# Fitting a minibinder to prefoldin subunit 5

A phenylalanine projects from a strand of prefoldin subunit 5, from the tapeworm family Taeniidae, offering a flat, nonpolar ring to an approaching protein. It belongs to a site built from strands and helices, which was the target for a 65-residue minibinder. All structures and binding effects here were model predictions, and experiments might show otherwise.

Target sequence: MSGAESVDIATLPLPQIQEIAKQFEQKIQYINASLQQLRMLQGQFASSRDCLKSFNVENKDKSTLIPLTSTLCVPGKLVNPTRVLVDIGTGYFVEMEVEDANKHFTRRIEFIEKQIEKVAPVLAQKTQEHRAIVSVLEAKAKAFMKAQGVKQAS

Starting binder sequence: GPVRVLVAIPLSLNVFPVYEVEFPDLEEFLRRLRDRVRVARRVRPDGRRYVAYQLPDGTMIVRRA

The two are predicted to dock like this:
Amino acid sequence: MSGAESVDIATLPLPQIQEIAKQFEQKIQYINASLQQLRMLQGQFASSRDCLKSFNVENKDKSTLIPLTSTLCVPGKLVNPTRVLVDIGTGYFVEMEVEDANKHFTRRIEFIEKQIEKVAPVLAQKTQEHRAIVSVLEAKAKAFMKAQGVKQAS
Amino acid sequence: GPVRVLVAIPLSLNVFPVYEVEFPDLEEFLRRLRDRVRVARRVRPDGRRYVAYQLPDGTMIVRRA
Repeated sequence: MSGAESVDIATLPLPQIQEIAKQFEQKIQYINASLQQLRMLQGQFASSRDCLKSFNVENKDKSTLIPLTSTLCVPGKLVNPTRVLVDIGTGYFVEMEVEDANKHFTRRIEFIEKQIEKVAPVLAQKTQEHRAIVSVLEAKAKAFMKAQGVKQAS
Repeated sequence: GPVRVLVAIPLSLNVFPVYEVEFPDLEEFLRRLRDRVRVARRVRPDGRRYVAYQLPDGTMIVRRA
């Protein structure tokens, strides 16, 4: 499909301009939802990375109570204070050094940041295009109502 | 009898510190929780096979397959 042609929206009938504006609004809502999901996932990885800091400062030689159910706790000790089991997605769990887990979450966060950087300008562009479409729509609707008001008054 | 097992506790959505825990009767505990346990099979990086019984709160009891 050729992308080189442009359509002068001001020449279109009001219902067609309204439909175009609605299509842009729906696309903007979809892109915003996608960005919100990316930021939420980034926050989850950041929280996991932060938890590693708390793990590193805990006393690892003492027995601690491990909650197994709401009514049952049992004494337990960390097997290895330098290693942690990480859910890497797709149902797989990998044991790794705490430092490697930190790098893992950092890479995940950076990957998501790059995705946000790719999407955010597209959202900005679509938002500007939508504003222009709405401006044309409002001007045409106003002109139509003004013409009807003149007829009624006369 | 008493059995030592590994228990992975969810510290966050993706991070599970692992504790060694002694159970007086692990089989009886698992039997009582059978309907509320999801079973997952994992291969650790060292090639050994483990079975994880995952509780509703995300806690995993890990034993060798």

Binder residues 9–17 formed a loop that lay against target helix residues, including S48, C51 and F105, and made backbone hydrogen bonds with target L85 and D87. The binder's second strand paired with target K77 and V79. Each mutant was made from the best binder so far, the incumbent, and compared with it.

## Mutant 1: E20→L and E22→D

E20→L and E22→D, applied to the starting design, yielded a binder predicted to be equivalent to it. In the second strand, position 20 held target K77 through a backbone hydrogen bond, which leucine could make as well as glutamate. Position 22 only grazed target P75 with either acid. Neither side chain appeared to matter much, and the incumbent stayed.

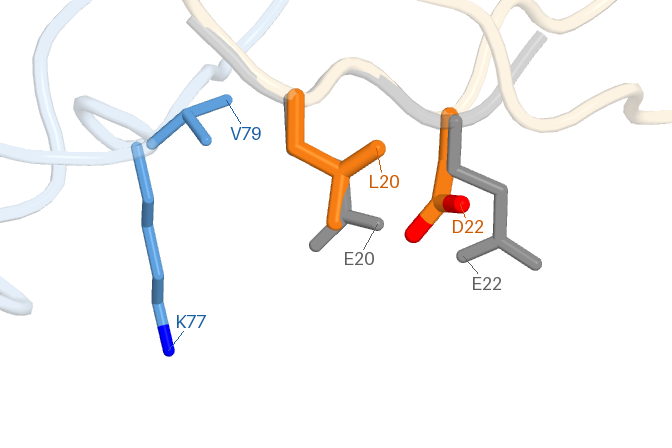
E20→L and E22→D near target K77 and V79, with old side chains gray, new ones orange and target residues blue. In every panel, a dashed line is a polar contact in that particular model; the description keeps to bonds found in a majority of the models.

## Mutant 2: Y19→F, R42→F and M60→V

Under Y19→F, R42→F and M60→V, predicted affinity moved downward. Without its hydroxyl, binder residue 19 still lay against target I66, K77 and L78 but lost T64. In the third strand, binder F42 gave up arginine's packing against target Y92, while V60 in the fifth strand kept target F93. Thinner packing may explain the loss, though no single substitution could be blamed. None was kept.

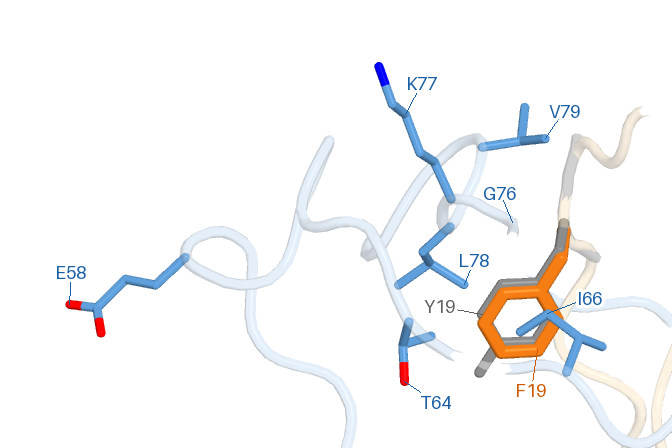
Y19→F among target T64, I66, K77 and L78.

## Mutant 3: L13→I and V15→Y

The prediction for L13→I with V15→Y was a probable large loss of affinity, and both were discarded. The mutant could not be placed reliably on the target. In the incumbent's loop, L13 had touched target Q44, and V15 had nestled among target S48, L52 and F105. A tyrosine may have been too bulky for that recess, although its effect was not isolated.

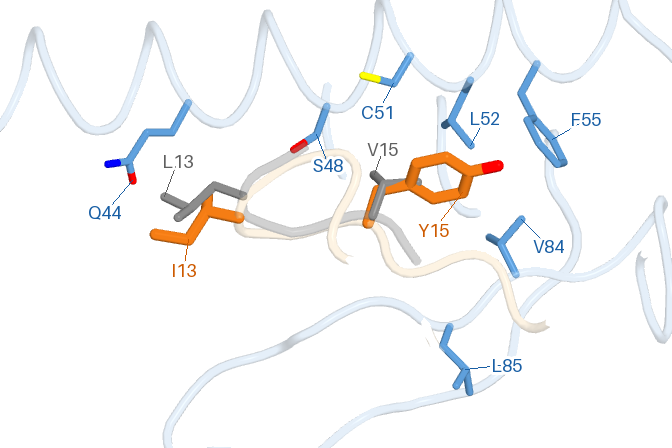
V15→Y and L13→I with target Q44, S48, C51 and L52.

## Mutant 4: F16→L and V21→Y

F16→L and V21→Y yielded a far looser binder in the model, with no dependable bound arrangement. The loop's F16 had covered target L85 and F93, and V21 in the second strand had rested on target V74. Removing a broad ring from the first site or crowding one into the second could each have done harm. The incumbent stood.

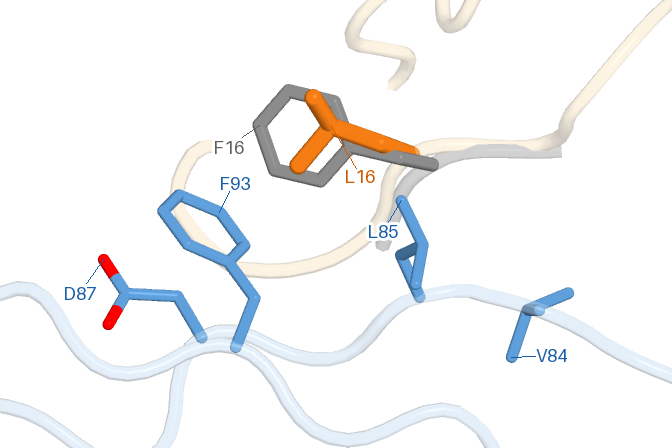
F16→L beside target V84, L85, D87 and F93.

## Mutant 5: N14→I, R42→N and M60→E

Under N14→I, R42→N and M60→E, computed affinity fell, and the set was dropped. Binder I14 kept the backbone pairing with target D87, trading asparagine's side-chain hydrogen bonds for packing that included target Q44 and F45. Binder N42 and E60 let go of target Y92 and F93, respectively. A short amide and a charged carboxylate were plausibly poor partners for those aromatic rings.

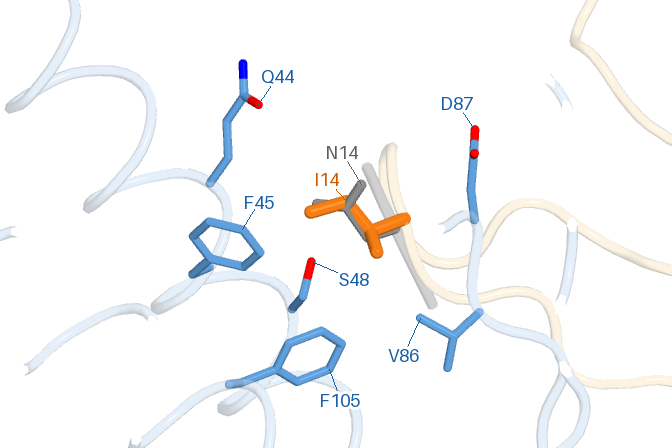
N14→I with target Q44, F45, S48, D87 and F105.

## Mutant 6: V21→A and D57→N

The model's reading of V21→A with D57→N was a probable gain in affinity. Alanine reduced the packing against target V74 to a light touch. Binder N57, in a loop where aspartate had made no lasting contact, formed a hydrogen bond to the backbone of target P67; an amide can donate such a bond, whereas a carboxylate cannot. Binder V7 and L55 also settled onto target I66 and L68, suggesting a closer fit. Both substitutions entered the incumbent.

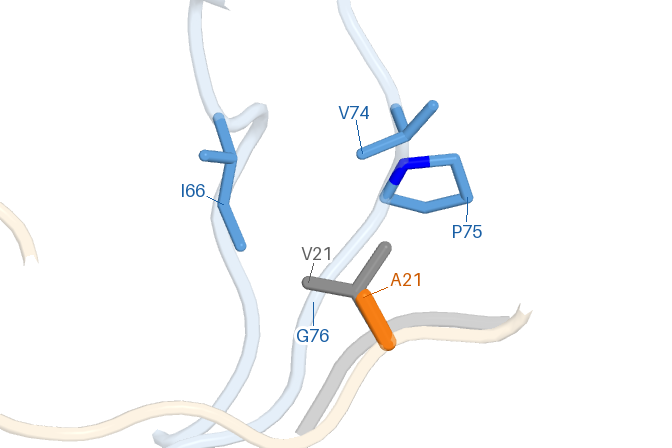
V21→A facing target I66, V74, P75 and G76.

## Mutant 7: S12→D and Y19→F

S12→D and Y19→F yielded a binder expected to match the incumbent. In the loop, D12 kept serine's hydrogen bond to target S48 and added one to S47, perhaps gaining little because exposed polar groups already bond with water. Binder F19 retained tyrosine's packing partners, this time including target T64, so the hydroxyl seemed dispensable. Neither change was adopted.

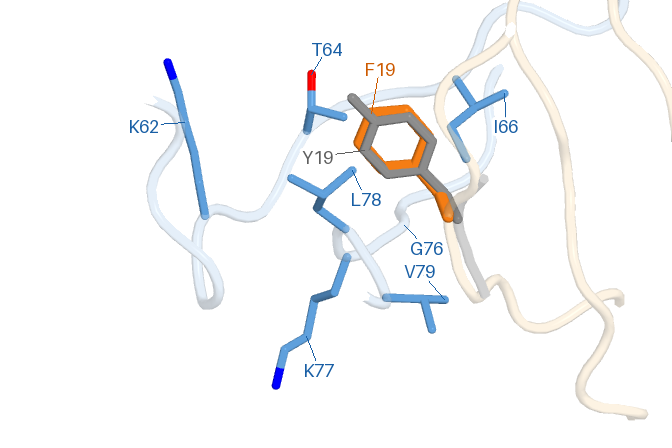
Y19→F against target T64, I66, G76, K77 and L78.

## Mutant 8: L11→E and A21→K

Under L11→E and A21→K, predicted affinity dropped steeply, and no trustworthy complex emerged. The loop's L11 had lain against target C51 and F55, while binder A21 had sat near target I66 and V74. Both substitutions put charge beside nonpolar surface, where shedding water would probably be costly. Both were rejected.

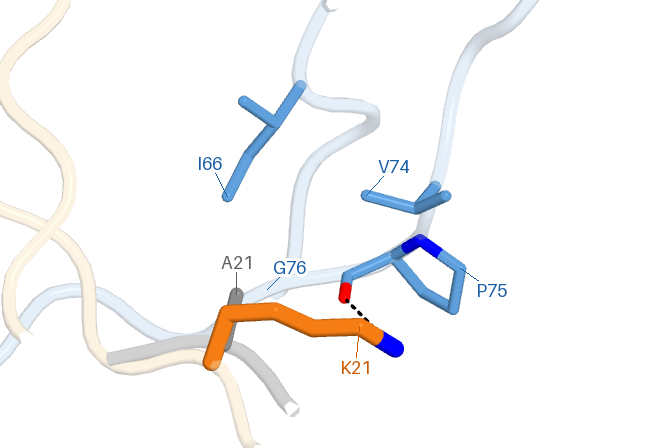
A21→K near target I66, V74, P75 and G76.

## Mutant 9: S12→D, P17→Q and T59→V

For S12→D, P17→Q and T59→V, the forecast was probably no real difference. Binder D12 again bonded to target S47 and S48, and Q17 added target L78 to proline's contact with F55. In the binder's fifth strand, valine lacked threonine's hydroxyl and lost the hydrogen bond to the backbone of target P67. Gains and losses may have cancelled, and the incumbent remained.

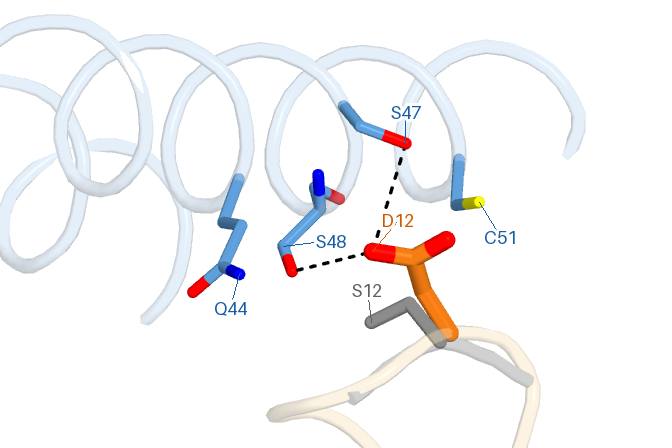
S12→D beside target Q44, S47, S48 and C51.

## Mutant 10: V18→I and M60→L

V18→I and M60→L yielded a binder computed to be on a par with the incumbent. The longer I18, in the second strand, kept its backbone bond to target V79 and reached target L85 and E95. Binder L60 covered target F93 as methionine had. These conservative nonpolar exchanges appeared to fit, but the added contacts brought no clear benefit, and neither was retained.

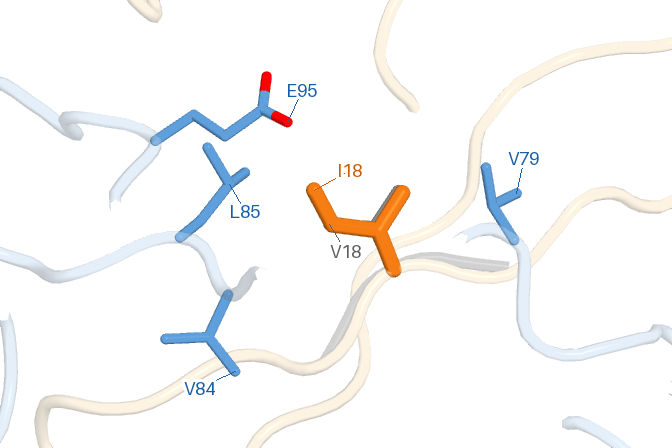
V18→I with target V79, V84, L85 and E95.

## Mutant 11: N14→Y and F29→V

Under N14→Y and F29→V, modelled affinity did not move appreciably. Binder Y14 spread over target Q44, F45 and S48 and hydrogen-bonded to Q44, while keeping asparagine's links to D87 and F105. In the binder's first helix, the small V29 surrendered the ring's packing against target L68 and L72. One change may have offset the other, and the incumbent was unchanged.

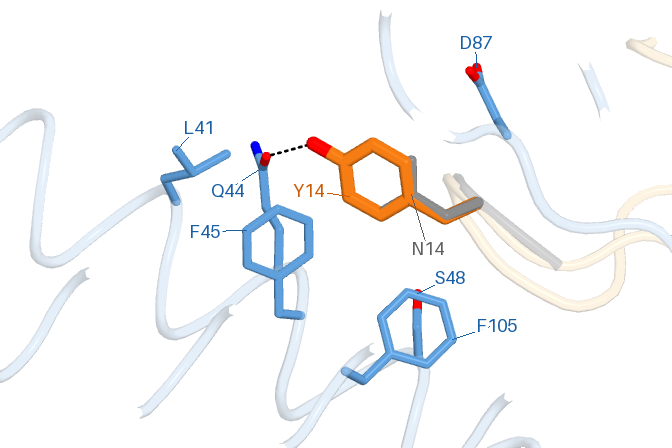
N14→Y among target Q44, F45, S48, D87 and F105.

## Mutant 12: V18→Y and E20→Q

The prediction for V18→Y with E20→Q was a probable loss of affinity. Both strand positions kept their backbone bonds, to target V79 and K77 respectively. Binder Y18 even added packing against target V79, L85 and E95, with a hydrogen bond to E95. The contacts did not explain the decline, and the pair was set aside.

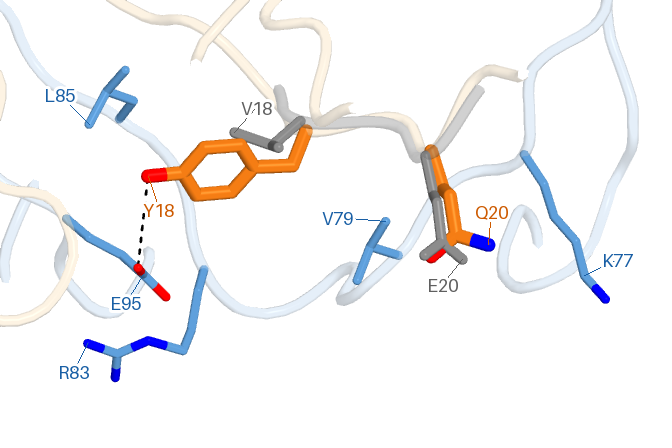
V18→Y and E20→Q alongside target K77, V79, L85 and E95.

## Mutant 13: F16→M and P17→F

F16→M and P17→F yielded a binder predicted to be much looser, and were not kept. Binder M16 still met target L85 and F93, and F17 extended from target F55 to L78 and V84. Elsewhere, binder S12 lost target C51 and binder M60 lost target F93. A flexible methionine may have replaced the ring poorly, or the bulky neighbor may have shifted the loop. Losing proline alone seemed an unlikely cause, since glutamine had been tolerated there.

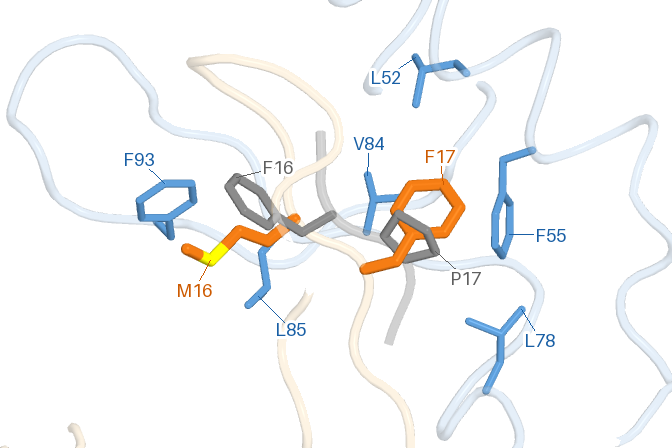
F16→M and P17→F with target F55, L78, V84, L85 and F93.

## Mutant 14: L6→F, R42→Q and V43→L

Under L6→F, R42→Q and V43→L, expected affinity held about level. All three strand positions had only brushed the target in the incumbent. Afterward, binder F6 leaned on target V79, Q42 on target F93 and L43 on target Y92. These contacts may have been too peripheral to count, and the incumbent stayed.

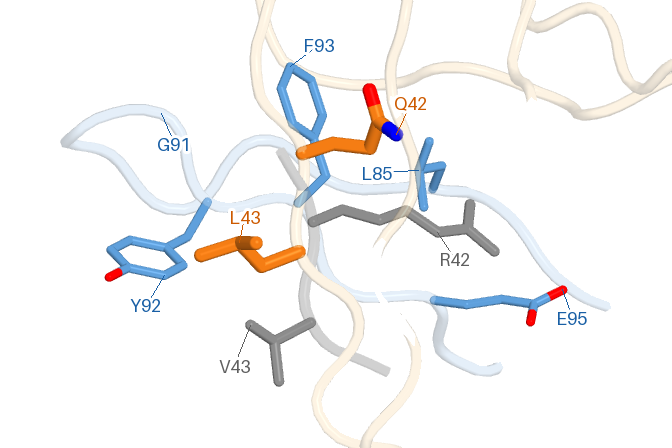
R42→Q and V43→L near target Y92, F93 and E95.

## Mutant 15: L13→R, V18→I and L33→H

The model's verdict on L13→R, V18→I and L33→H was a probable gain in affinity. Binder I18 packed against target V79, L85 and E95, and binder R44 gained a backbone bond to target E95. The loop's R13 touched target Q44 more lightly than leucine had, while H33 in the first helix just reached target T69. Because V18→I had brought no gain in mutant 10, it could not simply be credited here. All three were carried forward.

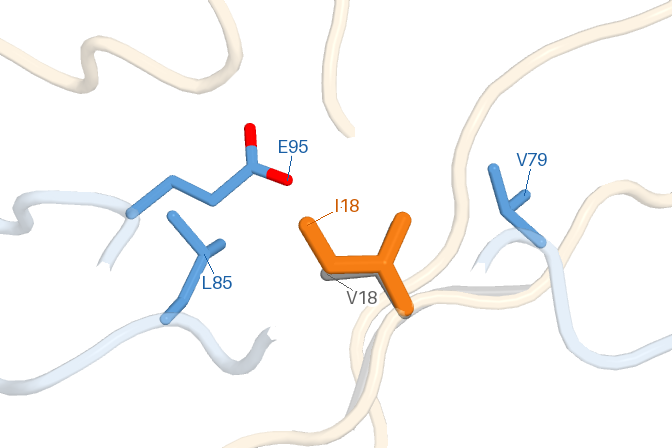
V18→I against target V79, L85 and E95.

## Mutant 16: N14→L and M60→I

N14→L and M60→I yielded a binder predicted to be tighter, which became the incumbent. Binder L14 preserved the backbone bond to target D87 and the contact with F105, adding packing against target Q44, F45 and D87. Binder I60 stayed on target F93. Binder A8 and F29 gained target L85 and T69, although I18 lost its backbone bond to target V79. Nonpolar side chains plausibly suited both aromatic sites, but their shares were not separated.

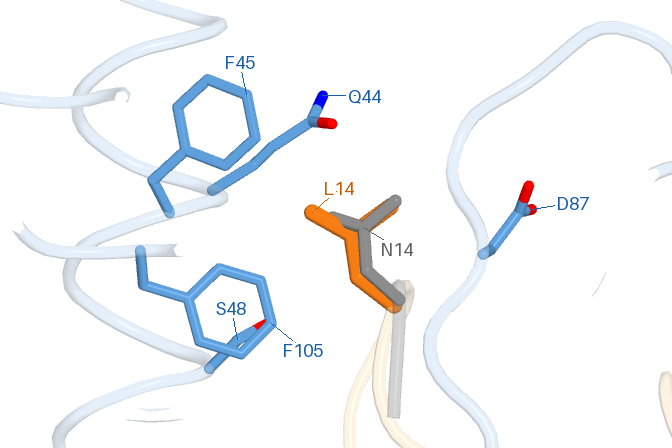
N14→L among target Q44, F45, D87 and F105.

## Mutant 17: S12→D, L14→N and Y19→F

Under S12→D, L14→N and Y19→F, predicted affinity stayed about where it was, and none was adopted. Binder D12 and F19 kept their predecessors' contacts. The restored N14 gave up packing against target Q44, F45 and D87 but hydrogen-bonded to target S48. This suggested that position 14 could serve through either polar or nonpolar contacts, and cautioned against crediting leucine alone for the preceding gain.

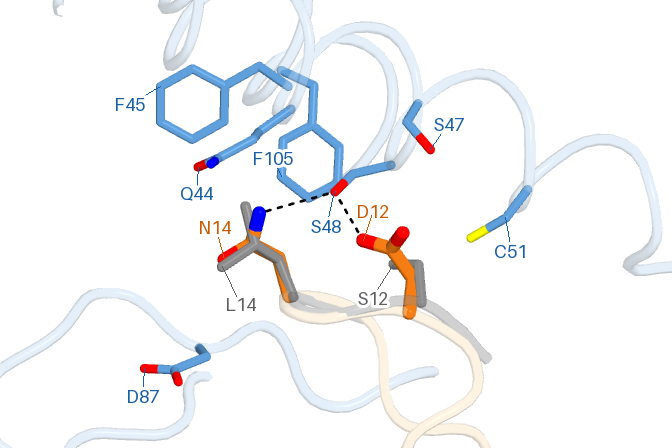
L14→N and S12→D with target Q44, F45, S48, C51 and D87.

## The final design and its lessons

The best design was mutant 16, predicted to bind far better than the start. It carried L13→R, N14→L, V18→I, V21→A, L33→H, D57→N and M60→I, and its interface was modelled with confidence.

Final binder sequence: GPVRVLVAIPLSRLVFPIYEAEFPDLEEFLRRHRDRVRVARRVRPDGRRYVAYQLPNGTIIVRRA

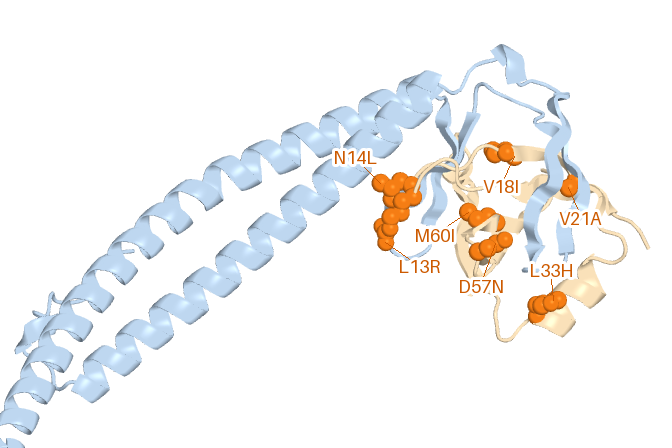
The whole final complex, with the target pale blue, the binder pale orange and side chains that differ from the start as orange spheres.

The predictions favored a largely nonpolar binder loop, with L11 on target C51 and F55, a compact V15 against target L52 and F105, and an aromatic F16 over target L85 and F93. Binder position 12 accepted serine or aspartate as a hydrogen-bond partner for target S48. Position 14 accommodated leucine, asparagine or tyrosine while its backbone paired with target D87.

Beyond the loop, they favored backbone pairing from binder positions 20, 41 and 43 to target K77, G91, F93 and E95. The preferred binder had a branched aliphatic residue at 18, a ring at 19, and an aliphatic side chain at 60 on target F93. It combined a small residue at 21 with an amide at 57 that reached the backbone of target P67.

The changes to avoid, all inferred from combined substitutions, were charge at binder positions 11, 21 or 60, large rings at 15, 17, 18 or 21, and loss of the ring at 16. Extra contacts alone did not reliably raise predicted affinity, and matching each side chain's size and polarity to its surroundings appeared to be the better guide.